The target is a DUF7673 family protein from Burkholderiaceae.

Target sequence: MNYTANQHRASRLKKLPPLRERFATDSGAQAAHRLFDICWRHAGGSTSPVAEFLVGLYNKNYAGGDPAWLCKWTDDATFDDIIATMRWIRANSQYEIHHVCSGDGGAVMLELMQRFELWPRREPE

Starting binder sequence: MSKKEKREELLRIAEKLYKEAKEAGDEDSALAFKLLIDDLKISEDPDLDTIAPVMVELYIEFMESIAEKEAQ

Every structure and outcome here is computed rather than measured, with each effect judged from a model of the complex.

The first design makes the substitution E61H in the binder's third helix, where Glu61 rests against the target's Met1. The variant is predicted to enhance affinity, and it becomes the best design so far. His61 lies against the target's Trp119 instead, while binder Glu57 loses a salt bridge to target Arg12. Pairing a histidine ring with a tryptophan plausibly outweighs that loss.

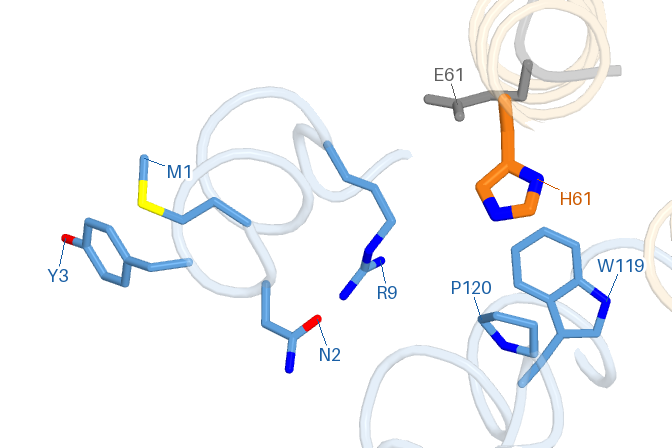
E61H, with the old side chain in gray, the new one in orange and target residues, including Met1 and Trp119, in blue. These views use one predicted model apiece and draw its polar contacts as dashes; the text counts only contacts that most of the models share.

D28Q alters the second helix. Binder Asp28 hydrogen-bonds to the target's Tyr62, nestles against Trp119 and Pro120, and forms a salt bridge with Arg121. In the prediction, this variant performs far worse than the best design so far and is dropped. Gln28 keeps the hydrogen bonds involving backbone atoms but loses the one to Tyr62, along with the salt bridge. The site appears to need a short, negatively charged side chain.

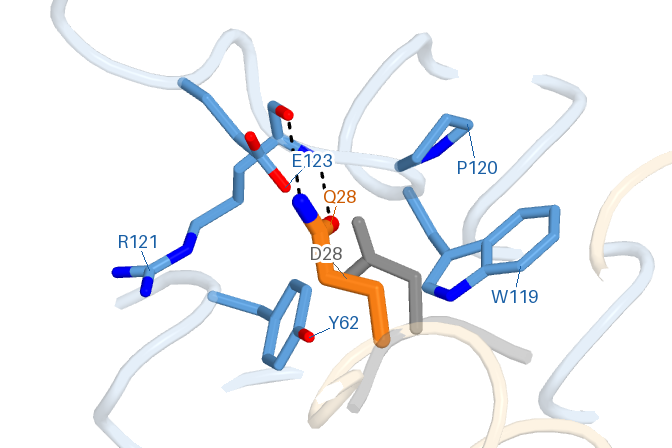
D28Q beside the target's Tyr62, Trp119, Pro120 and Arg121.

Next comes I42M, at a second-helix position that has no steady contact with the target. No net effect on binding is expected, so Ile42 stays. The methionine only grazes the target's Arg20, probably too lightly to matter.

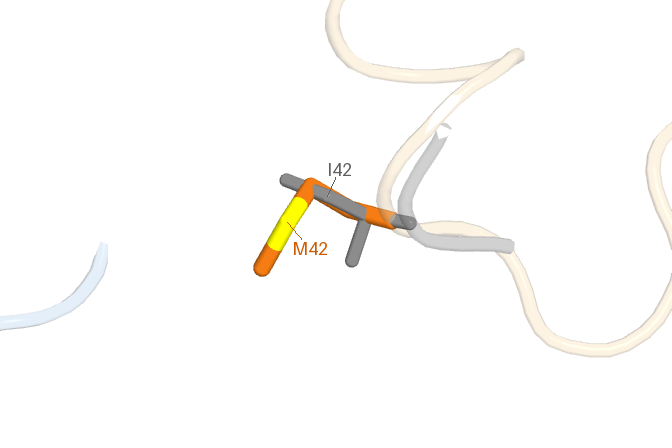
I42M, with no target residue near enough to be drawn.

D28L replaces the aspartate that bonds with the target's Tyr62 and Arg121. It is predicted to lower affinity sharply and is set aside. The model cannot place this binder with confidence, so there are no new contacts to read. Leucine is close to aspartate in shape but has no charge or hydrogen-bonding group, which suggests that shape alone is not enough.

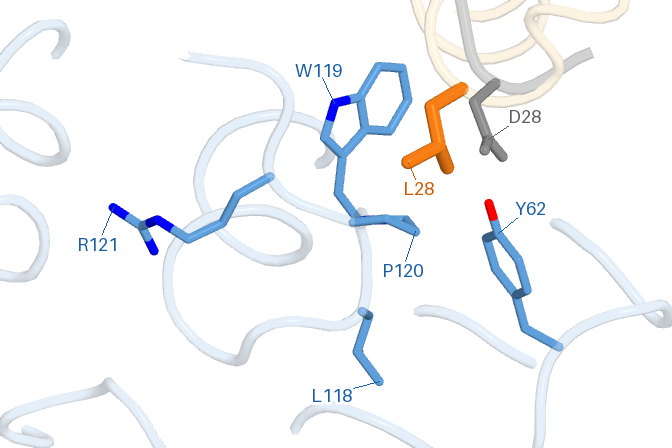
L28 of the D28L variant near the target's Tyr62, Trp119 and Arg121.

L35W changes the middle of the second helix, where Leu35 sits among the target's Tyr58, Gly106, Met109 and Leu110. The modelled variant does far worse than the best design so far, and leucine stays. No reliable binding arrangement emerges. Tryptophan is hydrophobic too, but its double ring is probably too large for this pocket.

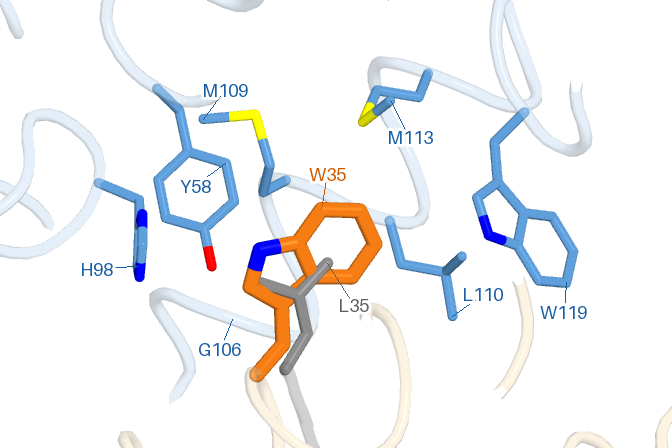
L35W among the target's Tyr58, Gly106, Met109 and Leu110.

One turn away, L31F replaces a leucine touching the target's Tyr58, Asn59, Tyr62 and Met113. The expected result is weaker binding, so it is not kept. Phe31 retains those neighbors and also reaches the target's Trp119, but binder Asp28 loses touch with that tryptophan, and binder Leu36 with target Ala107. Although Glu57 regains its salt bridge to target Arg12, the larger ring seems to disturb the surrounding fit.

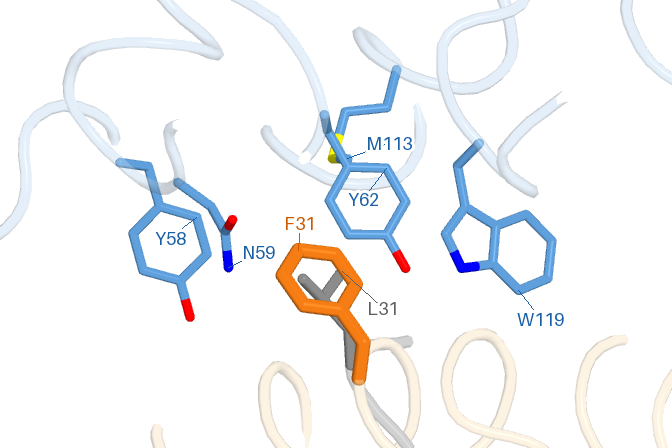
L31F with the target's Tyr58, Asn59, Tyr62, Met113 and Trp119.

L35I swaps the leucine in the target's Tyr58, Gly106, Met109 and Leu110 pocket for its isomer. Predicted affinity falls steeply, and the substitution is discarded. Ile35 no longer reaches Met109, binder Ala32 and Leu58 both lose the target's Leu110, and binder Leu36 loses Ala107. Isoleucine branches closer to the backbone, so the pocket probably selects for shape as well as size.

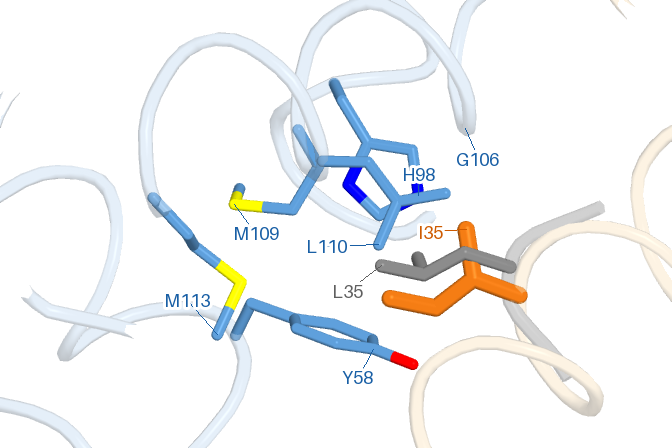
L35I with the target's Tyr58, Gly106, Met109 and Leu110.

T50A trims a third-helix threonine that leans on the target's Leu13. This variant is computed to bind on par with the best design so far and is not adopted. Ala50 makes no lasting contact with the target, which suggests that the threonine contributes little.

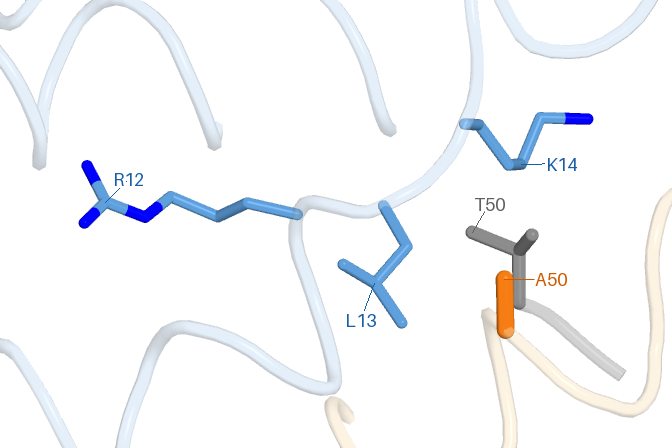
T50A near the target's Arg12, Leu13 and Lys14.

With D28K, the aspartate facing the target's Tyr62 and Arg121 becomes a lysine. The model forecasts badly impaired binding, so Asp28 remains. The binder's placement is too uncertain to interpret, though a positive charge would be expected to repel Arg121. Glutamine, leucine and lysine all lack aspartate's carboxylate, the likeliest common cause of their poor results.

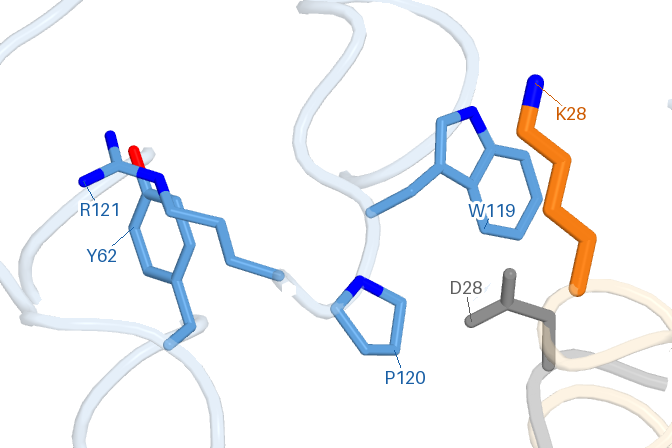
D28K near the target's Tyr62, Trp119 and Arg121.

L35Y puts a tyrosine in place of the leucine that meets the target's Tyr58, Met109 and Leu110. It is predicted to weaken affinity greatly and is left behind. As with tryptophan, the model settles on no trustworthy complex. Together with the isoleucine result, this points to a pocket closely matched to leucine.

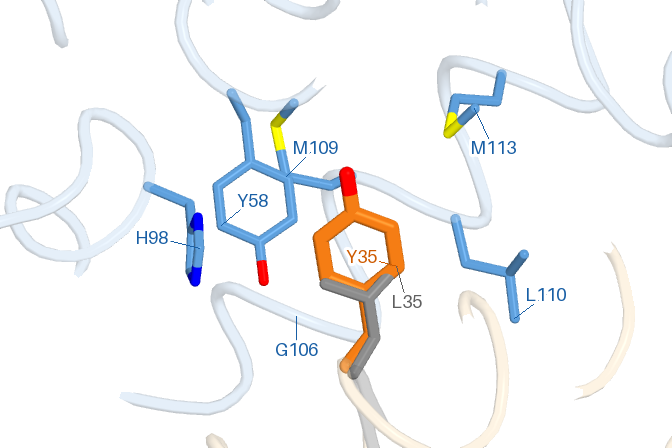
L35Y among the target's Tyr58, Gly106, Met109 and Leu110.

D39Q lies further along the second helix. Binder Asp39 hydrogen-bonds to the backbone of the target's Gly105, Gly106 and Ala107, despite sitting near the like charge of Asp104. The variant fares far worse in the model than the best design so far, which stands. Gln39 gains a hydrogen bond to Asp104 and keeps the one to Ala107, but loses both glycines. These residues begin a target helix, where exposed backbone NH groups welcome a negative charge. That capping interaction probably matters more than relieving the repulsion.

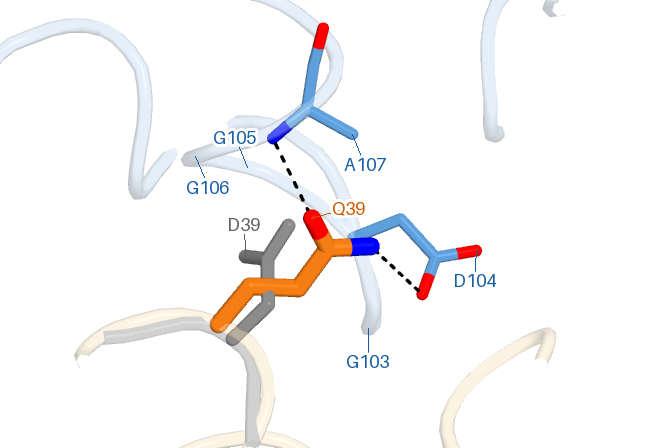
D39Q beside the target's Asp104, Gly105, Gly106 and Ala107.

L36M changes a second-helix leucine in contact with the target's Ala107. Predicted binding is essentially unchanged, and leucine is retained. Met36 touches the same alanine, so either hydrophobic side chain seems adequate. Salt bridges appear from binder Glu44 and Glu57 to target Arg20 and Arg12, respectively, without evident benefit.

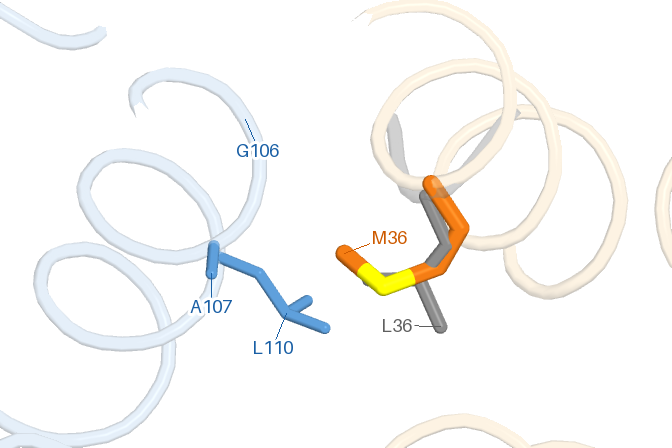
L36M near the target's Gly106, Ala107 and Leu110.

P46V falls in the loop between the second and third helices, where Pro46 just brushes the target's Asp104. It is predicted to raise affinity and joins E61H in the best design so far. Val46 itself only skims the target's Gly103 and Asp104. Elsewhere, binder Asp38 gains a hydrogen bond to target Tyr58 and contact with His98, though it nears the negative Glu96. Binder Asp39 eases away from the charge of Asp104, and Leu36 loses target Ala107. Removing the rigid proline may let the neighboring helix settle differently.

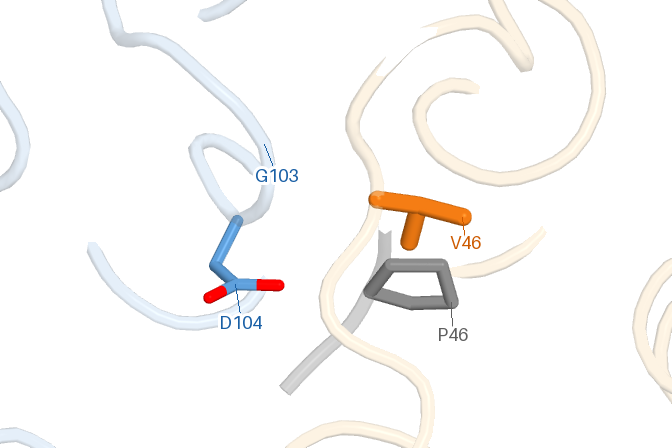
P46V next to the target's Gly103 and Asp104.

T50I replaces the threonine that now touches both Leu13 and Asp104 of the target. In the model, it outperforms the best design so far and is carried forward. Ile50 keeps both neighbors, while the close approach to Asp104's charge passes from binder Asp47 to Asp39. Since alanine made little difference here, the gain probably comes from the extra hydrophobic surface offered to Leu13.

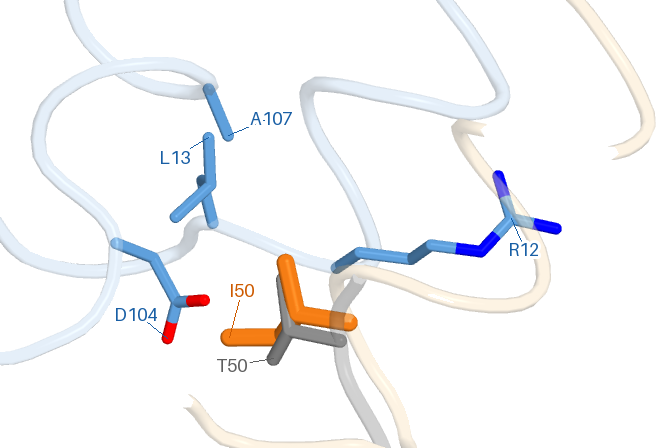
T50I with the target's Arg12, Leu13, Asp104 and Ala107.

L58I alters a third-helix leucine lying against the target's Leu110 and Trp119. Stronger binding is the predicted result, and the substitution is added to the best design so far. Ile58 keeps Leu110 but gives up Trp119, so the contacts do not explain the improvement. The same swap was very costly at position 35, a reminder that how conservative a substitution is depends on its site.

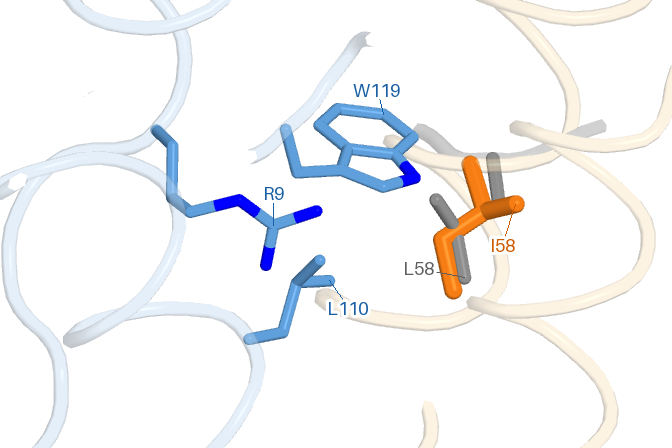
L58I near the target's Arg9, Leu110 and Trp119.

D39Y replaces the aspartate that now hydrogen-bonds to the backbone of the target's Gly105 and Gly106. A large drop in affinity is predicted, and Asp39 stays. Tyr39 lies against the target's Asp104 and Ala107 without those bonds, and binder Asp38 loses its hydrogen bond to target Tyr58. Like glutamine, tyrosine is longer and uncharged, and seems unable to cap the target helix as aspartate does.

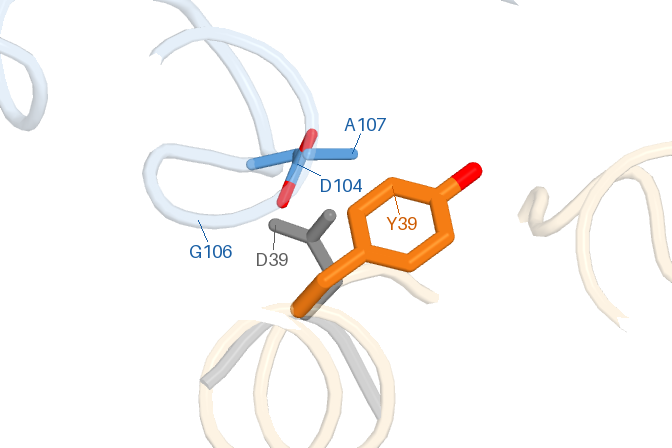
D39Y near the target's Asp104, Gly106 and Ala107, with the old binder laid onto the new pose.

The best design overall carries P46V/T50I/L58I/E61H. It is predicted to bind far better than the starting binder, with a confidently modelled interface.

Final binder sequence: MSKKEKREELLRIAEKLYKEAKEAGDEDSALAFKLLIDDLKISEDVDLDIIAPVMVEIYIHFMESIAEKEAQ

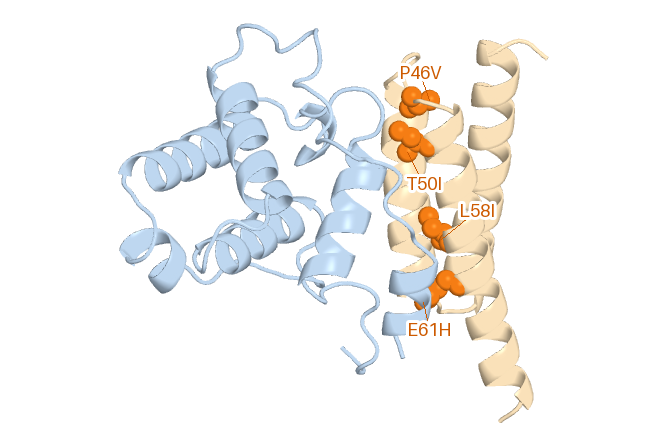
The final complex, with the target in pale blue, the binder in pale orange and the side chains that differ from the start as orange spheres.

For this target, the predictions favor a second helix with aspartates flanking a pair of leucines. Binder Asp28 bonds to the target's Tyr62 and the backbone around Trp119 and Arg121, while Asp39 meets the backbone of Gly105 and Gly106. Between them, Leu31 fits against the target's Tyr58, Tyr62 and Met113, and Leu35 fills the pocket beside Met109 and Leu110. The predictions argue against neutral or positive replacements for Asp28, longer uncharged ones for Asp39, aromatic rings at 31 or 35, and isoleucine at 35.

Positions 36 and 42 accept methionine with no predicted gain, and the room for improvement lies in the loop and third helix. There the models prefer valine to proline at 46, isoleucine at 50 against the target's Leu13, isoleucine at 58 against its Leu110, and histidine at 61 against its Trp119.